Student: How does a nanobody grip a mostly helical surface where greasy methionine, leucine and isoleucine side chains lie among lysines, a glutamate and polar amides?

Tutor: It has to cover the nonpolar parts without burying polar groups unpaired. That is the problem on this DUF721 domain-containing protein from Bacteroidales. Every structure here, and every gain, loss or tie, is an estimate from computation rather than a measurement.

Student: These are the sequences, numbered sequentially along each chain rather than by an antibody scheme.

Target: MVRKSNTLSLGEAIKEFLDQYKHKDKINEAVIISSWSAVMGPNITKLTNDVYFKNGKLIVQLKSPTLRQELLMQRSKITEALNKHLGSNRIKGIVLR

Starting nanobody: QVQLQESGGGLVQPGGSLRLSCAASGSDVTPDAMGWYRQDPGKGRELVALIFSDGTANYAGSVKGRFTISRDNAKNTVYLEMSSLKPEDTAVYYCNAAFLGKYDIITFFWGQGTQVTVSS

A model of the two together, with the target as the first chain:
Amino acid sequence: MVRKSNTLSLGEAIKEFLDQYKHKDKINEAVIISSWSAVMGPNITKLTNDVYFKNGKLIVQLKSPTLRQELLMQRSKITEALNKHLGSNRIKGIVLR
Amino acid sequence: QVQLQESGGGLVQPGGSLRLSCAASGSDVTPDAMGWYRQDPGKGRELVALIFSDGTANYAGSVKGRFTISRDNAKNTVYLEMSSLKPEDTAVYYCNAAFLGKYDIITFFWGQGTQVTVSS
């Protein structure tokens, strides 16, 4: 797309600023933690004891070893799904406990 | 903790019938799907029949017309009515409960398995 010579429209300039602003740290820890229930659904949430975020990793405490084993096999897929939900790559991985 | 308990397996002659049942217990969850898989020694598990919470059922081609799956959502129990059993139906049958998430995330719970043996 060829830009007109020397200026962005006001709408284009504001959009670029807003995109940078949205990228900046507006996602707080509570939003990251809530992505677990949003992606995994209410049933898996009922089987989850606790979720917290530390050092780029989502730490998930599960009620059963069987659930932990099943989810361990899907860690990469779950991490991708959580970040897709968040619209970012804030989660570097998950730890299942 | 979600636990799946199968029952109803056993030894039966060719042409016979069995009814498998499986109850999910240990938490207040309703699986999005429940089903039966079977496994020969040294092979992977194969789907036999699957039923969704709305009653929609799917069957493997090898059992279609001979097996019927049903579920009782209030009891979180799935049933497999097996008729016209053949020696090739001999396998360990595993109950399965599936929970669907977003972005193609599926979480499976498995029972311990029940042996079905079809032989003279």

Where does it sit?

Tutor: CDR1 lies by target Asn43 and Lys46, while CDR3 spreads across the helices from Val39 to His85. Each candidate carries substitutions in the nanobody and is compared with the template, the best design so far.

Student: What does Asp28Ile + Thr107Ile do?

Tutor: It is predicted to strengthen binding and becomes the template. In CDR1, residue 28 trades a backbone hydrogen bond to target Lys46 for packing against Leu47. In CDR3, residue 107 keeps target Ile44 and Leu71 and adds Met40. Hydrocarbon probably suits these greasy partners, though neither substitution is isolated. Binder Phe108 loses its backbone bond to target Glu70.

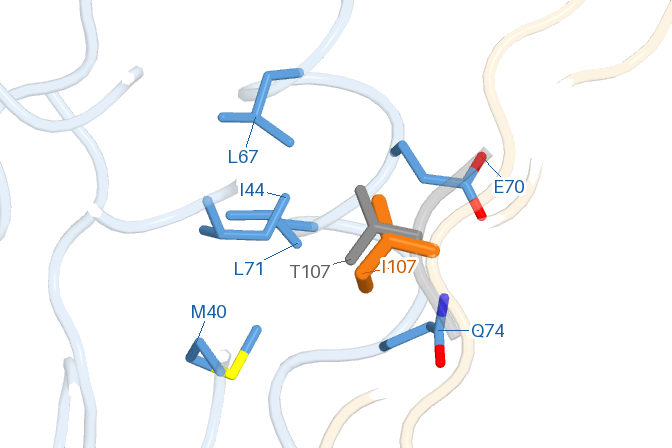
Thr107Ile near target Met40, Ile44 and Leu71, with the old side chain gray, the new one orange and target residues blue. Dashes in these pictures mark polar contacts in a single prediction; a bond that most other predictions lack is treated as absent in the text.

Student: And Pro31Phe + Ile106Val?

Tutor: Computed binding is essentially unchanged, so the template stays. Phe31 in CDR1 only grazes target Asn43. Residue 106 bonds to target Gln74 through its backbone, which valine supplies as well as isoleucine.

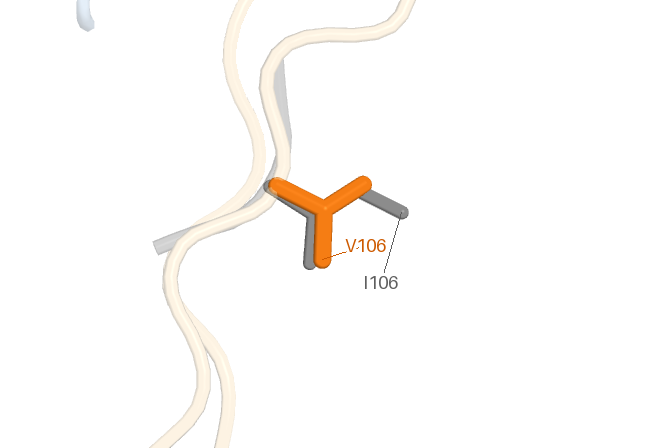
Ile106Val, with no target residue near enough to draw.

Student: What about Thr30Val + Tyr103Ser + Ile107Val + Phe108Asp?

Tutor: The calculation strongly disfavors it and gives no reliable pose. In the template, Tyr103 lies against target Val39, Ala81, Lys84 and His85, a span serine could hardly cover, and valine would shorten the reach of Ile107. Thr30 and Phe108 have only marginal contacts. Lost packing is plausible, but the blame cannot be divided.

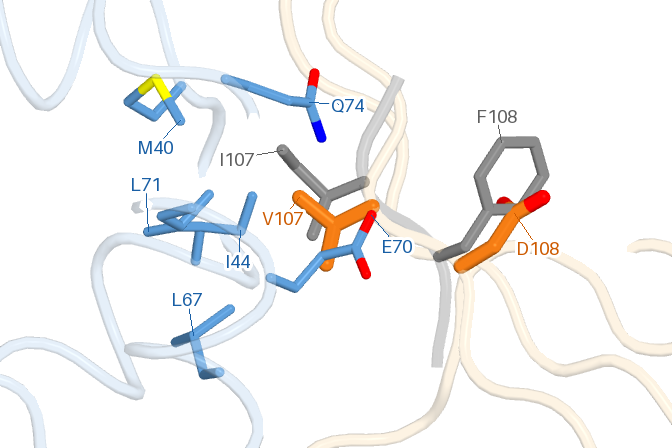
Ile107Val and Phe108Asp with target Met40, Ile44, Glu70 and Leu71.

Student: How does Ile28Phe + Lys102Arg + Ile105Arg + Phe108Val fare?

Tutor: Computed binding falls sharply, and the placement is uncertain. Binder Ile105 normally nestles among target Met40, Lys77, Ile78 and Ala81, where a long, charged arginine probably fits poorly. The candidate also alters the residue against target Leu47 and the one backbone-bonded to Val39, so other causes are possible.

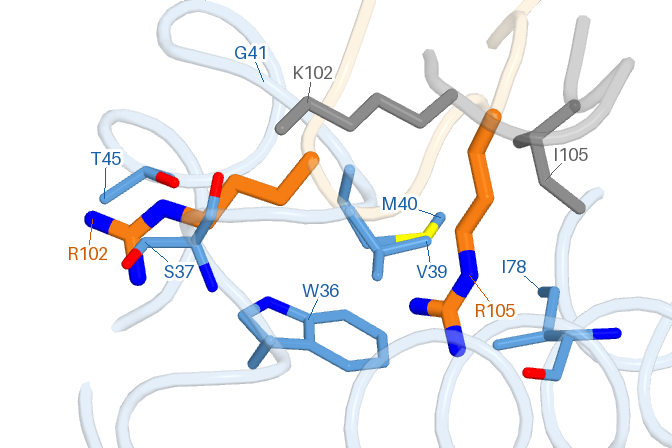
Ile105Arg and Lys102Arg, laid onto the template's pose, near target Val39, Met40 and Ile78.

Student: Suppose we take Phe99Val + Phe109His.

Tutor: That is predicted to bind far more weakly, with no trustworthy arrangement. In the template, these CDR3 rings rest on the target, Phe99 on Asn43 and Phe109 on Leu47, Thr66 and Leu67. Valine is smaller and histidine more polar, so both may give up nonpolar coverage.

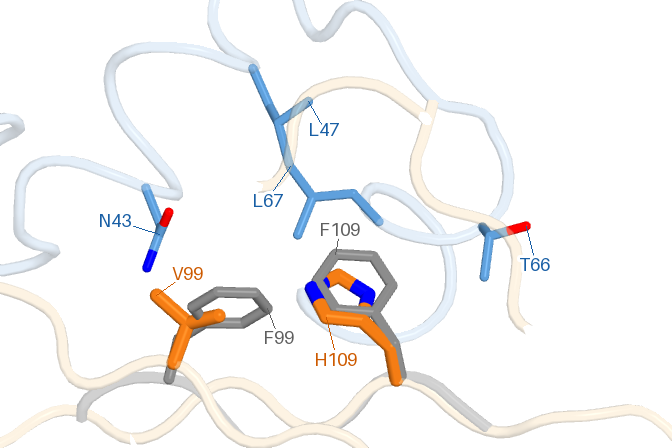
Phe109His and Phe99Val, overlaid on the template's pose, with target Asn43, Leu47, Thr66 and Leu67.

Student: What happens with Ile105Arg + Ile106Arg + Ile107Phe + Phe109Leu?

Tutor: It is predicted to weaken binding greatly, and the pose is unresolved. Two positive charges enter a hydrophobic stretch of CDR3 near target Lys77, while a ring replaces the isoleucine against Met40, Ile44 and Leu71. Buried charge or crowding could be responsible.

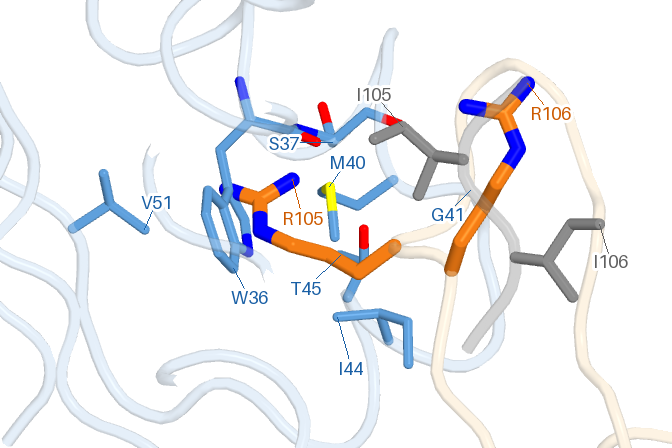
Ile105Arg and Ile106Arg, placed on the template's pose, near target Met40, Gly41 and Ile44.

Student: And Ile105Tyr + Phe108Ile?

Tutor: Computed binding drops steeply, leaving no dependable pose. Binder Phe108 merely brushes target Glu70, so suspicion falls on position 105. Like arginine, tyrosine may be too large and polar for the space between target Met40 and Ile78.

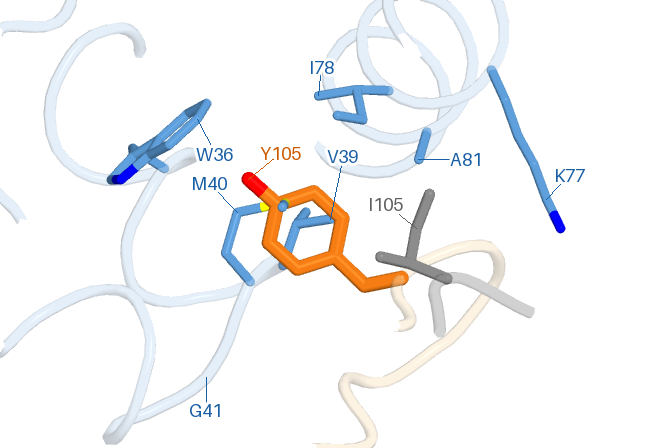
Ile105Tyr, superimposed on the template's pose, among target Met40, Lys77, Ile78 and Ala81.

Student: What comes of Pro31Phe + Phe52Tyr + Ser53Asp + Asp104Gly?

Tutor: The calculation favors it, and all four substitutions enter the template. Residue 31 and the CDR2 positions 52 and 53 make no lasting target contact before or after, and Gly104 keeps the backbone bond to target Lys77. Elsewhere, binder Val29 and Phe99 gain target Leu47 and binder Gln1 gains target Pro65, while binder Ile107 loses target Met40 and Ile44. The loops may settle differently, but the contacts give no clear cause.

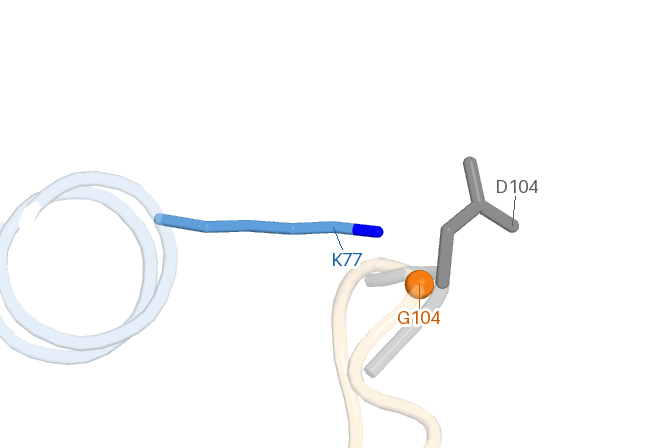
Asp104Gly beside target Lys77.

Student: How about Asp32Gln + Lys102Val?

Tutor: Predicted binding is much weaker, without a credible pose. In the template, Asp32 in CDR1 hydrogen-bonds to target Asn43, and Lys102 pairs backbone to backbone with target Val39. Glutamine's extra length could spoil the first bond, and valine's branching could distort the second.

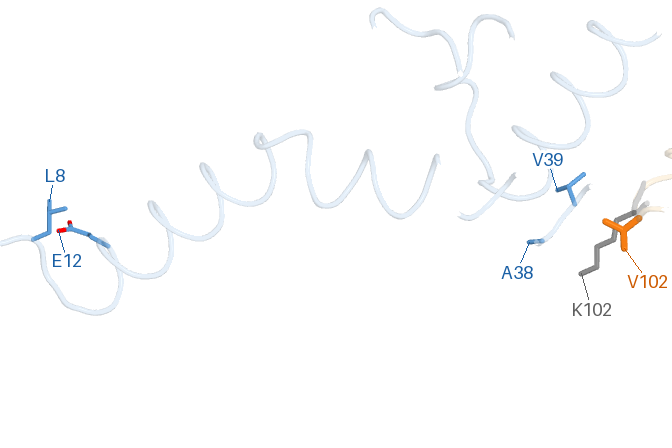
Lys102Val near target Glu12, Ala38 and Val39.

Student: And Asp32Pro + Leu100Gln + Lys102Ala + Tyr103Asp?

Tutor: It is heavily disfavored by the calculation, with no settled placement. Proline cannot offer aspartate's side-chain hydrogen bonding, and a small charged group replaces the broad Tyr103 ring. Binder Lys102 is trimmed too, and Leu100, which skims target Met40, turns polar. Any of these might contribute.

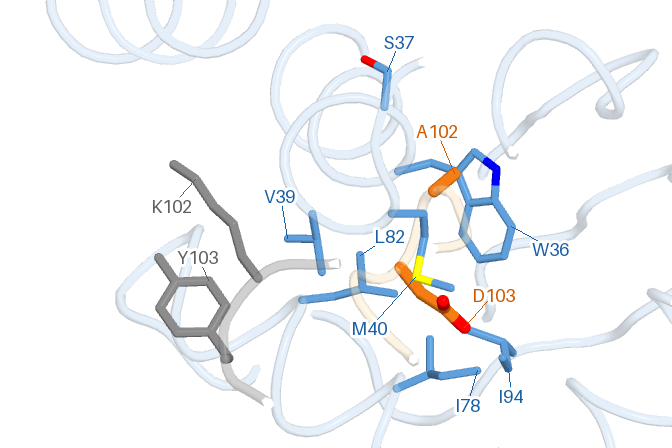
Tyr103Asp and Lys102Ala, laid onto the template's pose, near target Val39, Met40 and Ile78.

Student: What does Val29Thr + Gly104Tyr give?

Tutor: Computed binding goes down a long way, and the pose is in doubt. Threonine puts a hydroxyl where binder Val29 packs against target Lys46 and Leu47. Tyrosine adds bulk at the residue backbone-bonded to target Lys77. Aspartate also makes that bond, so it does not require glycine, but a large ring may not fit.

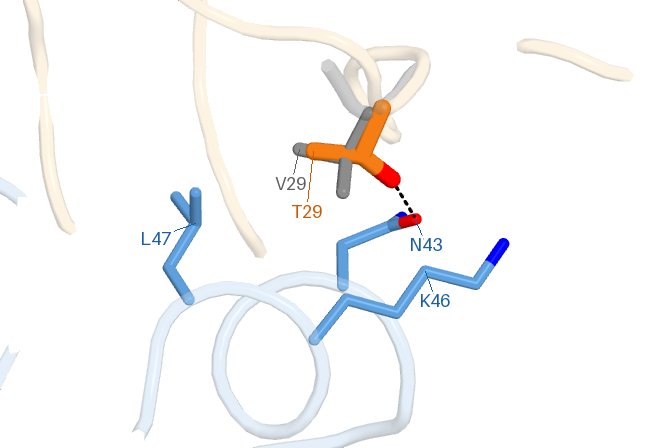
Val29Thr with target Asn43, Lys46 and Leu47.

Student: What about Ile106Val + Phe108Asp?

Tutor: This candidate is predicted to bind much more tightly and becomes the template. Val106 retains the backbone bond to target Gln74, and Asp108, like the ring before it, hardly meets Glu70. The differences lie elsewhere: binder Ile28 gains target Ser64 and Leu67, and binder Lys102 gains target Ala38, while binder Val29 and Gln1 lose packing. Replacing a largely unused ring with a water-friendly group may help, but local contacts do not explain so large a gain. Both substitutions appear earlier in candidates that bring no improvement, so context seems to matter.

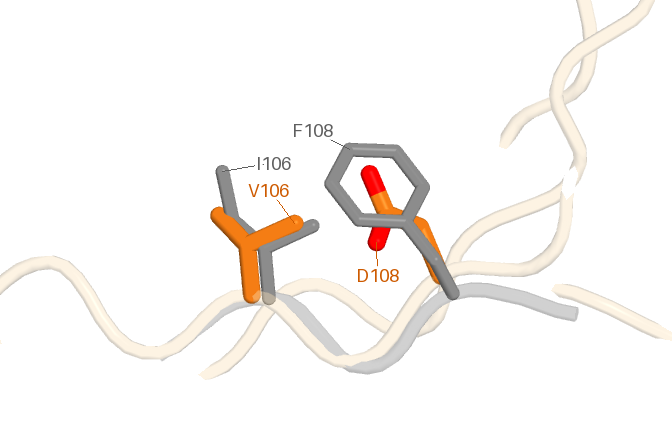
Ile106Val and Phe108Asp, with no target residue close enough to show.

Student: And Thr30Gln + Phe99Ser?

Tutor: It is predicted to weaken binding markedly. Both new residues hydrogen-bond to target Asn43, Gln30 through its backbone. But serine gives up the ring's packing on target Asn43, Ile44, Leu47 and Leu67, and binder Ile28 slips off target Ser64 and Leu67. The new bonds apparently cannot repay that lost coverage.

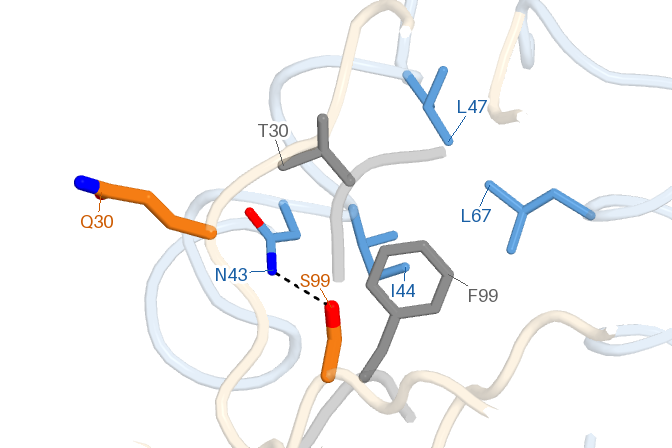
Phe99Ser and Thr30Gln with target Asn43, Ile44, Leu47 and Leu67.

Student: How does Ile105Val + Phe109Leu do?

Tutor: Computed binding goes down sharply. Val105 keeps target Met40 but loses Lys77, Ile78 and Ala81, while Leu109 touches Glu70 as Phe109 does in this template. Binder Ile28 also loses its packing. Valine may underfill the space that arginine and tyrosine seem to overfill, though position 105 never changes alone.

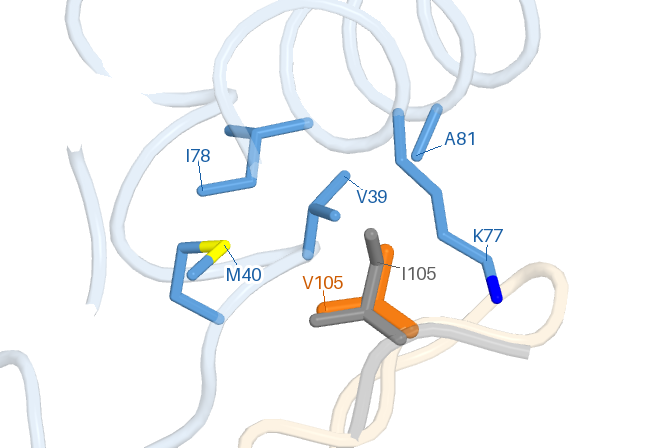
Ile105Val among target Met40, Lys77, Ile78 and Ala81.

Student: What of Gly101Val + Ile107Leu?

Tutor: The calculation disfavors it. In CDR3, Val101 packs against target Val39 and Met40, which glycine only skims, and Leu107 adds Glu70 to Leu71 and Gln74. However, binder Ile105 loses target Met40, Lys102 loses target Ala38, and Ile28 loses target Ser64. The new shapes may displace better-fitting neighbors.

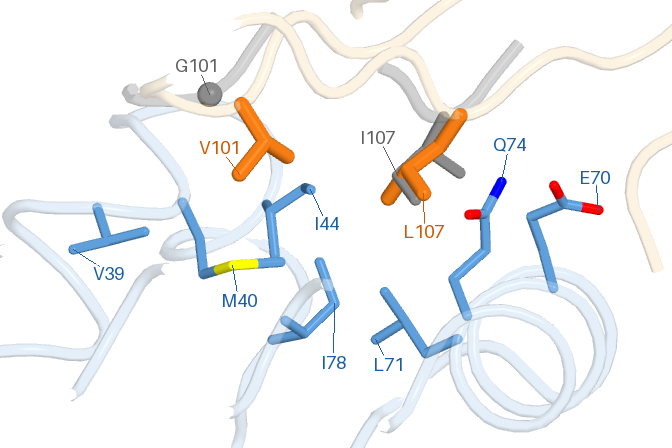
Ile107Leu and Gly101Val near target Val39, Met40, Glu70, Leu71 and Gln74.

Student: And Ile28Phe + Asp53Gly?

Tutor: It is predicted to bind more weakly. Binder Ile28 rests on target Leu47, Ser64 and Leu67, whereas phenylalanine finds no steady partner. Gly53 loses only a faint touch on target Asn43. A poorly fitting ring seems the likelier cause, even though binder Val29 regains target Leu47.

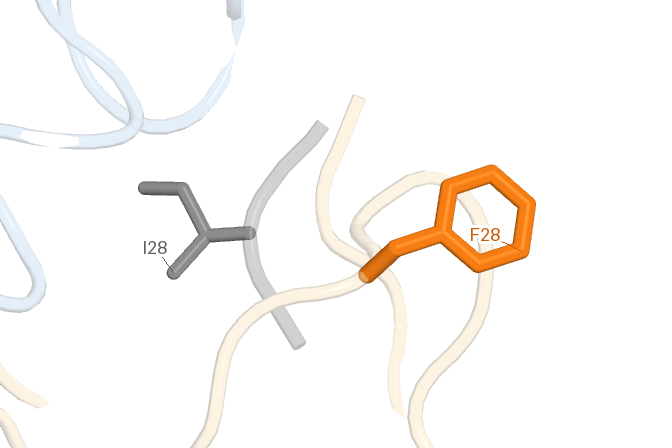
Ile28Phe, with the template laid onto the new pose and no target residue near enough to draw.

Student: Which design comes out best overall?

Tutor: The one carrying Asp28Ile + Pro31Phe + Phe52Tyr + Ser53Asp + Asp104Gly + Ile106Val + Thr107Ile + Phe108Asp. It is predicted to bind far more tightly than the start, with a confidently modelled interface.

Final nanobody: QVQLQESGGGLVQPGGSLRLSCAASGSIVTFDAMGWYRQDPGKGRELVALIYDDGTANYAGSVKGRFTISRDNAKNTVYLEMSSLKPEDTAVYYCNAAFLGKYGIVIDFWGQGTQVTVSS

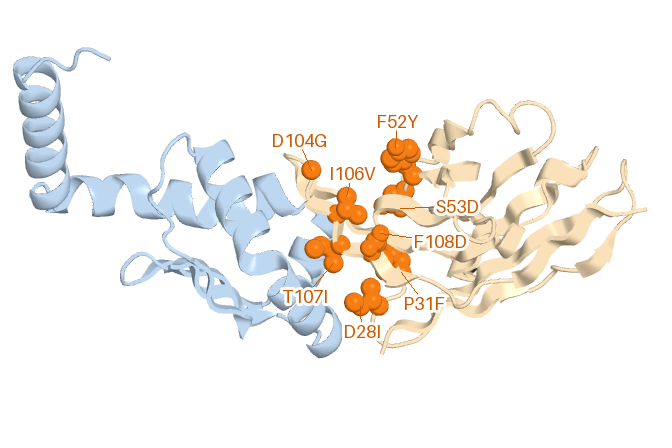
The whole final complex, with the target pale blue, the binder pale orange and side chains that differ from the start as orange spheres.

Student: So what does this target want from a binder?

Tutor: The predictions favor closely fitted hydrophobic side chains: isoleucine at 28 against target Leu47 and Leu67, at 105 between Met40 and Ile78, and at 107 against Leu71. They favor rings at 99, over target Ile44, Leu47 and Leu67, and at 103, over Ala81, Lys84 and His85. The best design also keeps Phe109 by target Glu70, the Asp32 bond to target Asn43, and backbone bonds from binder Gln1, Lys102 and Val106 to target Thr66, Val39 and Gln74. Small residues at 101 and 104 and aspartate at 108 suit this design.

Since substitutions always come in groups, the warnings are inferences. The predictions argue against charge or a change of size at 105, a ring at 28, shrinking the rings at 99 and 103, and adding contacts that cost existing packing.